# Reading a minibinder interface, one substitution at a time

The target is nucleoside 2-deoxyribosyltransferase from a candidate-phylum bacterium: MDTNRRIVFLAGPMRGIPRPEGLAWRNEIKKLLEPQFKVLHAYRGREDKETFTDPRGAVIRDKSDVMRSDIVIVNDTSPNASMIGTAMEVFFAYSLNKTIIIFGEGHPSDYWLNYHCHIRVKALEEACDIVNRLFID

The starting design is a 67-residue minibinder: GLEEIRKEFRRIFAIENAEEMAEEFFTHGMETFLEAQATGDEEYIAAVEKLLGEAMEQFITRFEELR

The site is mostly helical. Target Ile84, Ala87, Met88, Phe91 and Phe92 form a nonpolar surface, flanked by Pro55, Val59 and Lys63 on one side and by Trp112, Tyr115 and His116 on the other. The binder meets it with its second and third helices.

Every structure and binding outcome described here is computed, and none is measured. Each step makes a substitution in the parent, the best design so far, which is replaced only when a variant improves on it.

## The surface from target Lys63 to Trp112

Binder Thr27 hydrogen-bonds to target Lys63. What happens when p.Thr27Trp puts a large ring there? The modelled interaction gets weaker. Tryptophan rests against target Val59 and Ile60, but the hydrogen bond disappears and binder Glu31 loses touch with target Val59. The added contact, here and elsewhere, probably fails to repay those losses.

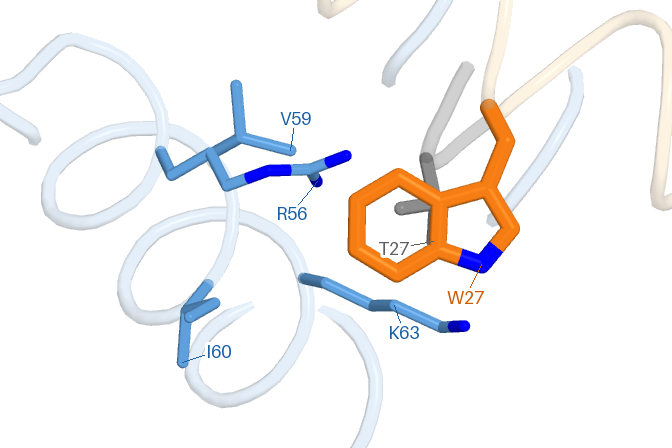
Binder p.Thr27Trp beside target Val59, Ile60 and Lys63, with the old side chain gray, the new one orange and target residues blue. Only one of the repeated predictions is pictured each time, with dashes for its possible hydrogen bonds; the discussion ignores those that don't recur across predictions.

Binder Met56, in the third helix, lies against target Ala87 and Trp112. How does p.Met56Trp fare? The predicted interaction becomes far weaker, and the variant has no reliable placement on the target. A plausible reading is that a rigid indole cannot fit where flexible methionine does.

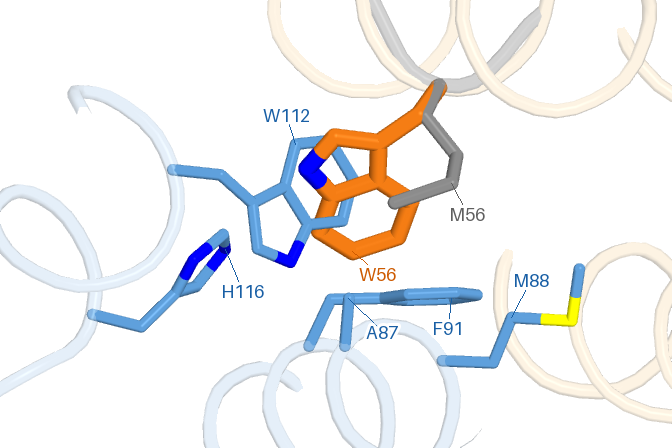
The p.Met56Trp variant laid onto the parent's pose, near target Ala87, Met88, Phe91 and Trp112.

Binder Phe26 nestles among target Asp62, Lys63, Met88, Glu89, Phe91 and Phe92. What does p.Phe26Leu, smaller but still nonpolar, do? It weakens the modelled interaction and leaves the binder's position uncertain. Leucine probably cannot span the surface that the flat ring covers.

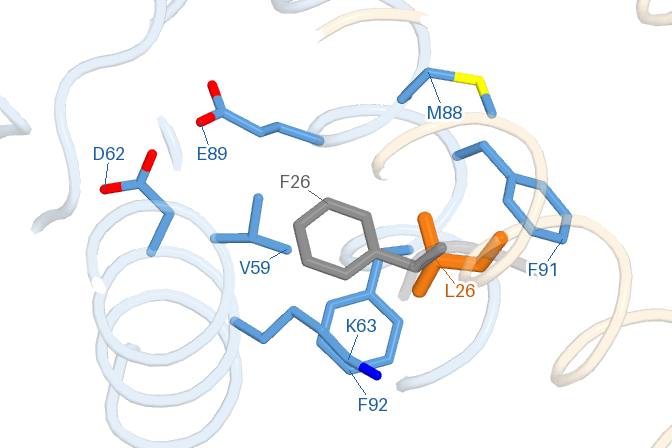
Binder p.Phe26Leu among target Asp62, Lys63, Met88, Glu89, Phe91 and Phe92.

Binder Glu19 makes no consistent contact with the target. Does p.Glu19Leu matter? It does: the computed interaction is weaker, with no dependable arrangement of the complex. The contacts do not explain this, though an exposed position may prefer a polar side chain.

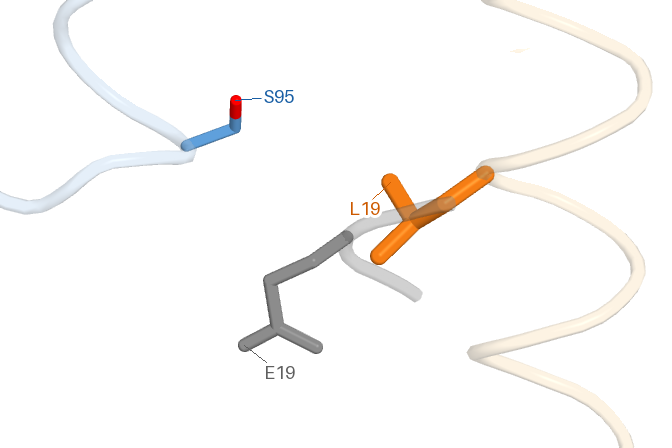
The p.Glu19Leu variant laid onto the parent's pose, near target Ser95.

Binder Gly29 only grazes target Met88. What comes of giving it a long side chain with p.Gly29Met? The modelled interaction weakens, and how the chains meet becomes unclear. There may be too little room here for a side chain.

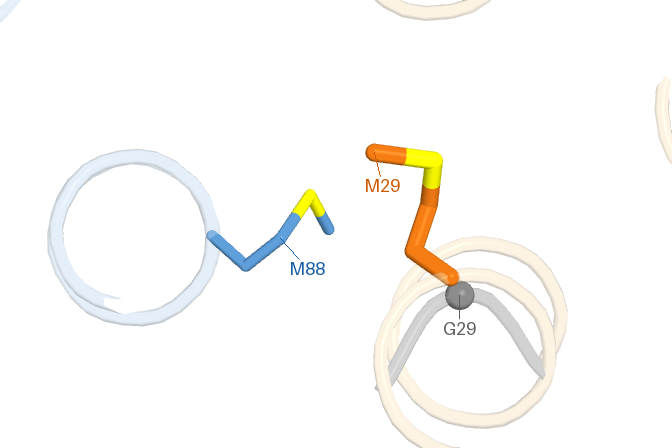
Binder p.Gly29Met opposite target Met88.

Binder Glu57 makes glancing contact with target Trp112. Which way does p.Glu57Thr move things? The predicted interaction gets stronger, and this variant becomes the parent. Threonine touches the ring just as lightly, so the contacts offer no explanation. Removing a charge beside a nonpolar surface is one possibility.

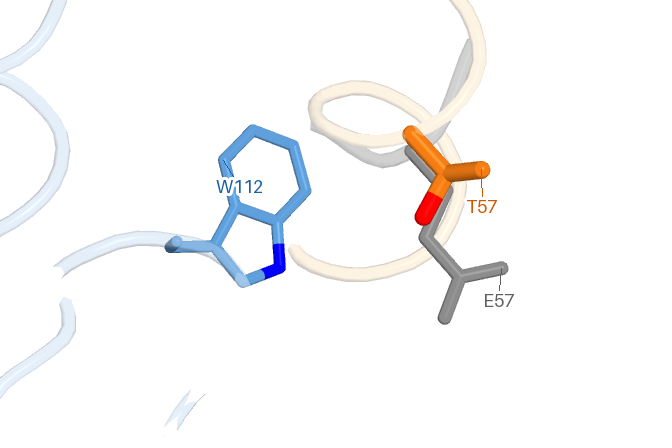
Binder p.Glu57Thr next to target Trp112.

In the new parent, binder Thr27 still hydrogen-bonds to target Lys63. How does p.Thr27Trp behave in this background? Again the modelled interaction is weaker. The ring now reaches target Lys63 as well as Val59 and Ile60, but makes no hydrogen bond to it. Both results suggest that a small polar partner suits this lysine better than bulk.

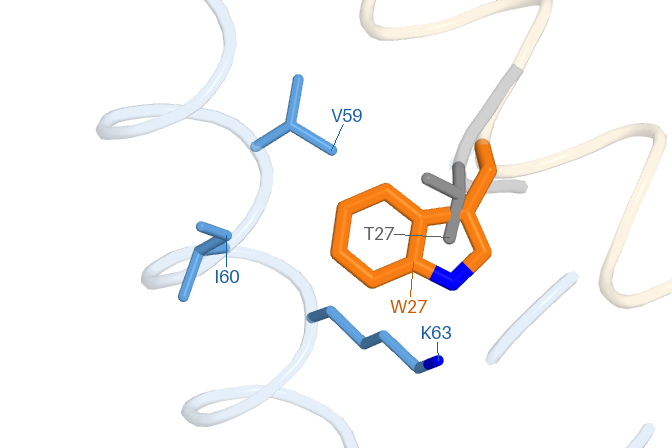
Binder p.Thr27Trp with target Val59, Ile60 and Lys63.

## Around target Ile84, Met88 and the aromatic residues

Binder Ile60 sits against target Tyr111, Trp112, Tyr115 and His116. What follows from p.Ile60Thr, which keeps the branching and adds a hydroxyl? The computed interaction gets weaker. Threonine makes no lasting contact, and binder Glu23, Met30 and Glu35 also lose some packing, although binder Glu49 gains a salt bridge to target Arg15. Such distant changes suggest that the whole binder shifts in this parent.

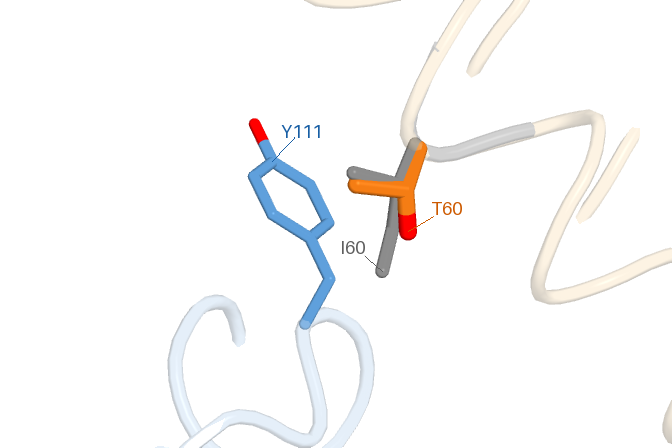
Binder p.Ile60Thr near target Tyr111, with the old binder laid onto the new pose.

Binder Glu49 leans on target Ile84. What if p.Glu49Gln removes its charge while keeping its shape? The result is a weaker modelled interaction. Glutamine still meets Ile84, so the contacts leave the loss unexplained. The negative charge may help by attracting nearby target Arg15.

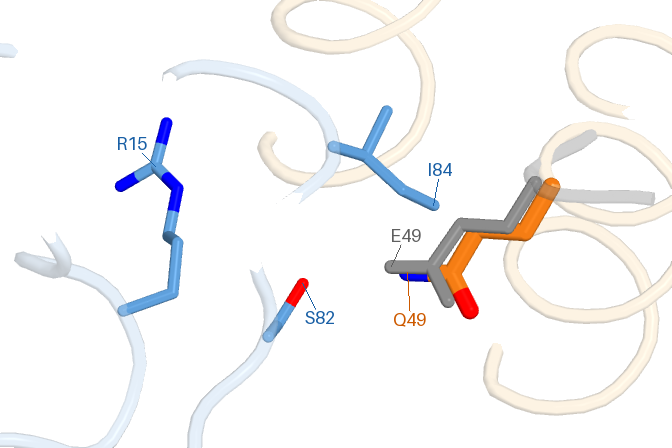
Binder p.Glu49Gln near target Arg15, Ser82 and Ile84.

Back at binder Gly29, which skims target Met88, what does the single methyl group of p.Gly29Ala do? The predicted interaction weakens. Alanine does press against Met88, and binder Glu49 pairs with target Arg15, but extra contact need not mean a better fit. Taken with methionine, this suggests that glycine lets the helix approach the target closely.

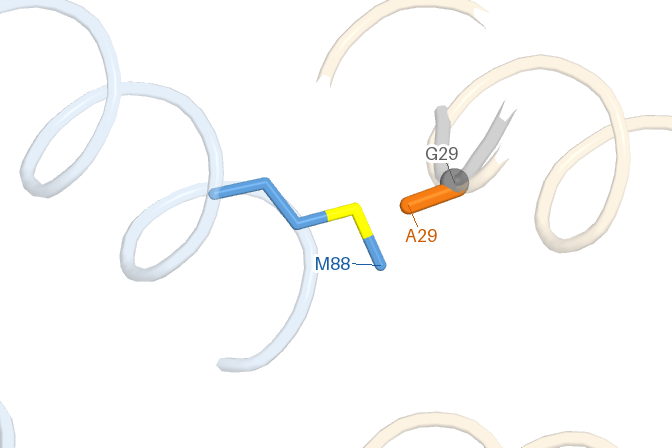
Binder p.Gly29Ala facing target Met88.

Binder Met56 still contacts target Ala87 and Trp112. How does the shorter, branched side chain of p.Met56Leu compare? The modelled interaction gets far stronger, and Leu56 joins Thr57 in the parent. Leucine fits against target Met88, Phe91 and Trp112. Meanwhile, binder Phe25 reaches target Met88, and binder Glu49 gains a salt bridge to target Arg15 and a hydrogen bond to Ser82. Given the tryptophan result, a compact nonpolar group probably lets both helices seat better.

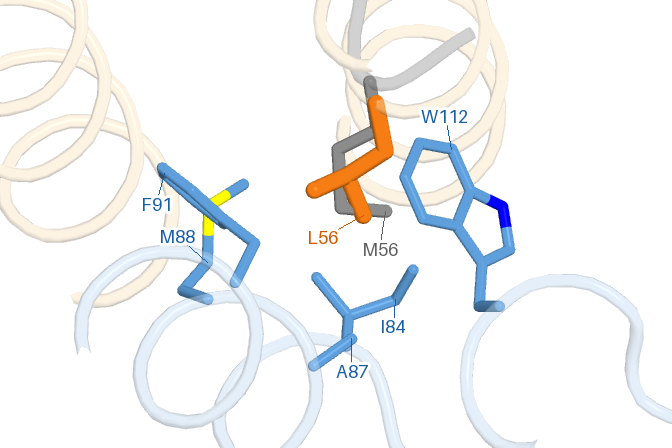
Binder p.Met56Leu among target Ile84, Ala87, Met88, Phe91 and Trp112.

Binder Phe59 rests on target Phe91. What happens when p.Phe59Ala removes its ring? The predicted interaction becomes far stronger, so Ala59 is carried forward too. Alanine still touches Phe91. Binder Phe33 now reaches target Met88, binder Leu56 meets target Ala87, and binder Thr57 hydrogen-bonds to target Trp112, while binder Leu52 leaves Met88. The ring may have been propping the two surfaces apart.

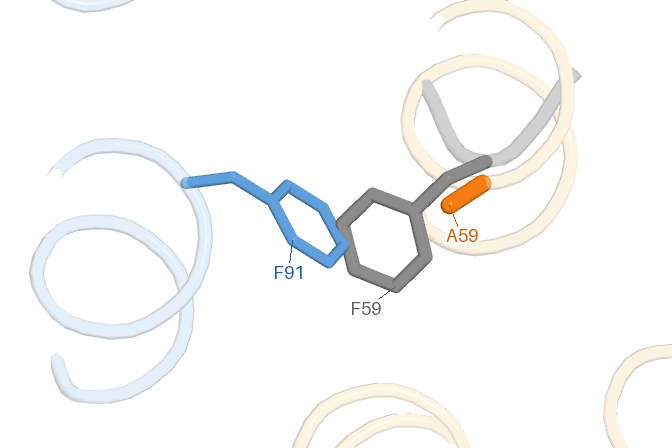
Binder p.Phe59Ala against target Phe91.

## Along the flanks of the nonpolar surface

Binder Glu23 forms a salt bridge with target Lys63 and lies against both it and Phe92. What does shortening it with p.Glu23Asp do? The modelled interaction stays about the same, so the parent stands. Aspartate keeps the salt bridge and gives up the packing, which suggests that the packing adds little.

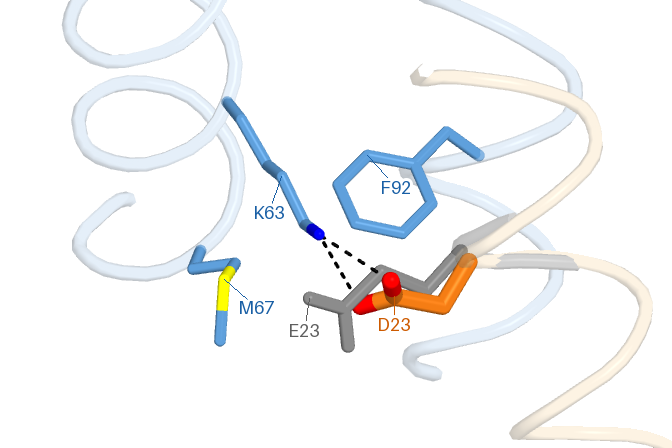
Binder p.Glu23Asp near target Lys63, Met67 and Phe92.

Binder Phe33 covers target Ile84, Gly85 and Met88. How does p.Phe33Leu turn out? There is little change in the predicted interaction. Leucine loses Gly85 but holds Ile84 and Met88, so a nonpolar side chain without a ring appears to suffice.

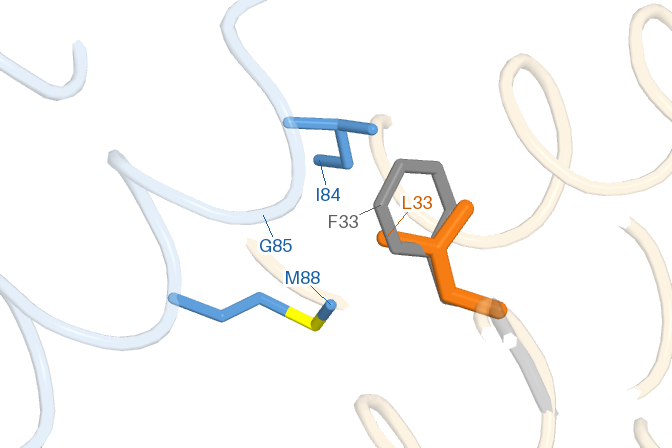
Binder p.Phe33Leu beside target Ile84, Gly85 and Met88.

Binder Leu34 contacts target Pro55. What is the effect of trimming it with p.Leu34Ala? The computed interaction holds roughly steady. Alanine only brushes target Pro55 and Val59, and binder Phe26, Met30 and Phe33 each lose some packing. New contacts may compensate: binder Phe33 meets target Arg15, and binder Arg67 hydrogen-bonds to target Tyr94.

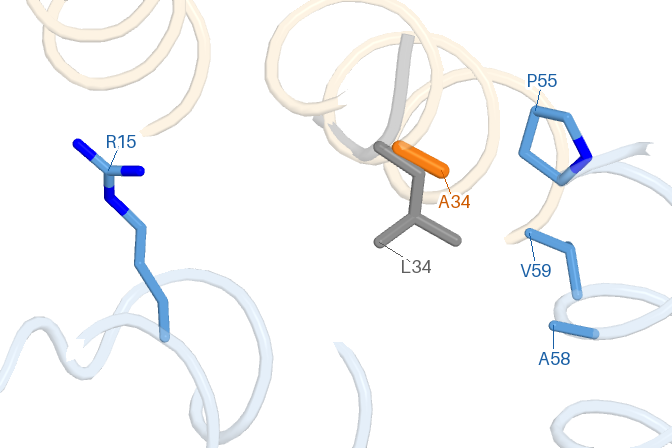
Binder p.Leu34Ala with target Arg15, Pro55, Ala58 and Val59.

In this parent, binder Glu19 just reaches target Ser95. What does p.Glu19His bring? The modelled interaction is essentially unchanged. Histidine hydrogen-bonds to the backbone of Ser95, but at an exposed edge such a bond may merely replace one to water. Unlike the earlier leucine, it keeps the position polar.

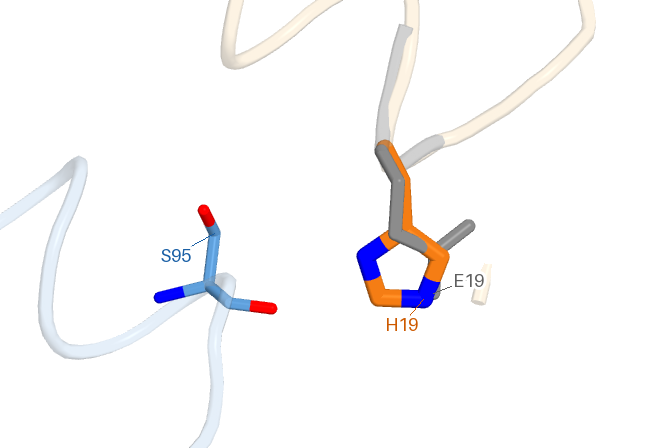
Binder p.Glu19His next to target Ser95.

Binder Ile60 now touches target Phe91, Trp112, Tyr115 and His116. Where does p.Ile60Ser lead? The predicted interaction remains about level. Serine stays against Trp112 and hydrogen-bonds to His116. Binder Phe63, Glu64 and Arg67 all engage target Tyr94, while binder Met30 leaves target Gly85. These gains may offset the lost packing in a way that threonine did not, although the parents differ and the comparison is indirect.

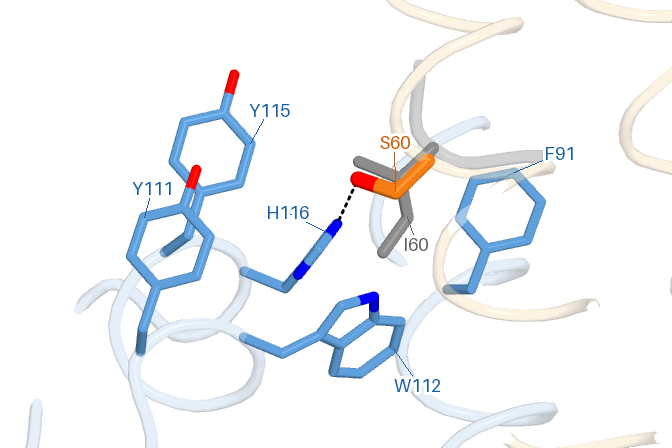
Binder p.Ile60Ser among target Phe91, Trp112, Tyr115 and His116.

Binder Met30 stretches across target Val59, Gly85 and Met88. How does p.Met30Leu fare? The modelled interaction is much as before. Leucine contacts target Val59 and Asp62, while binder Leu52 takes up contact with target Met88, perhaps making up for what methionine supplied.

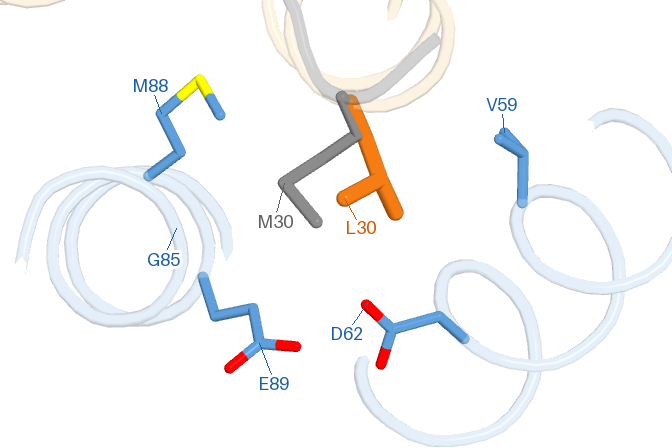
Binder p.Met30Leu near target Val59, Asp62, Gly85 and Met88.

Binder Glu64 lies against target Tyr115 and hydrogen-bonds to it. What does neutralizing it with p.Glu64Gln do? The computed interaction hardly moves. Glutamine preserves both the packing and the bond, and binder Phe33 gains contact with target Arg15. The tyrosine seems to accept a neutral partner as readily as a charged one.

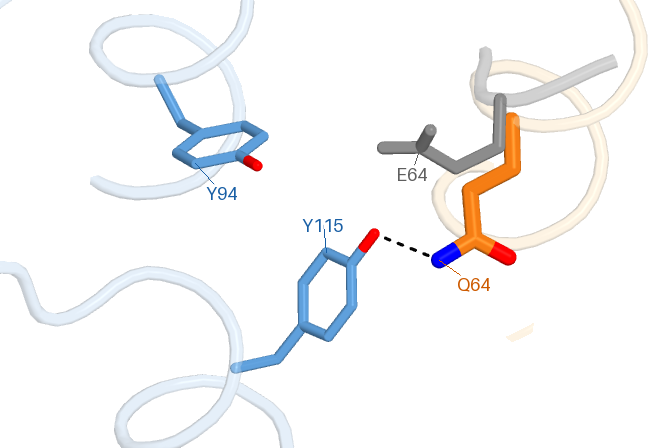
Binder p.Glu64Gln beside target Tyr94 and Tyr115.

## The interface as a whole

The best design of the series carries p.Met56Leu/p.Glu57Thr/p.Phe59Ala: GLEEIRKEFRRIFAIENAEEMAEEFFTHGMETFLEAQATGDEEYIAAVEKLLGEALTQAITRFEELR

Its modelled interaction is far stronger than that of the starting design, and its interface is predicted with confidence.

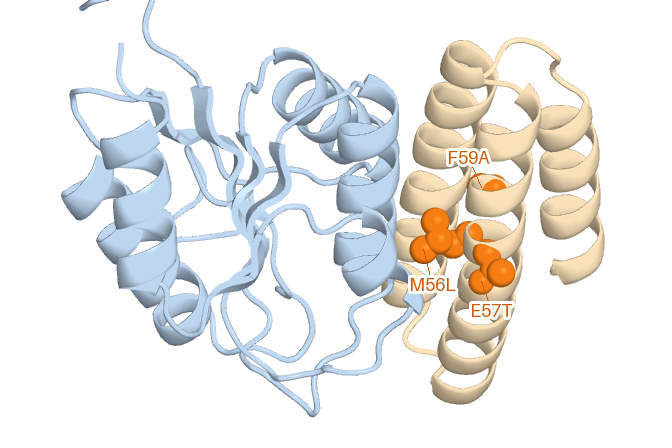
The final complex, with the target pale blue, the binder pale orange and the side chains that differ from the start as orange spheres.

On the binder's third helix, the predictions favor compact side chains facing target Phe91 and Trp112: leucine at 56, threonine at 57 and alanine at 59. On the second helix, they favor phenylalanine at 26, glycine at 29 opposite target Met88, and a small hydrogen-bonding residue at 27 for target Lys63. Glutamate is preferred to glutamine at binder position 49, near target Arg15 and Ser82.

Other binder positions allow some choice in the models: either acid at 23, methionine or leucine at 30, phenylalanine or leucine at 33, leucine or alanine at 34, and glutamate or glutamine at 64. Isoleucine suits position 60, where serine is tolerated in the best design but threonine sets back an earlier parent.

The predictions argue against tryptophan at binder positions 27 and 56, phenylalanine at 59, leucine at 19 and 26, and even a methyl group at 29. Overall, they favor helices that can settle closely onto this target, with a large ring kept where it has room, as at position 26.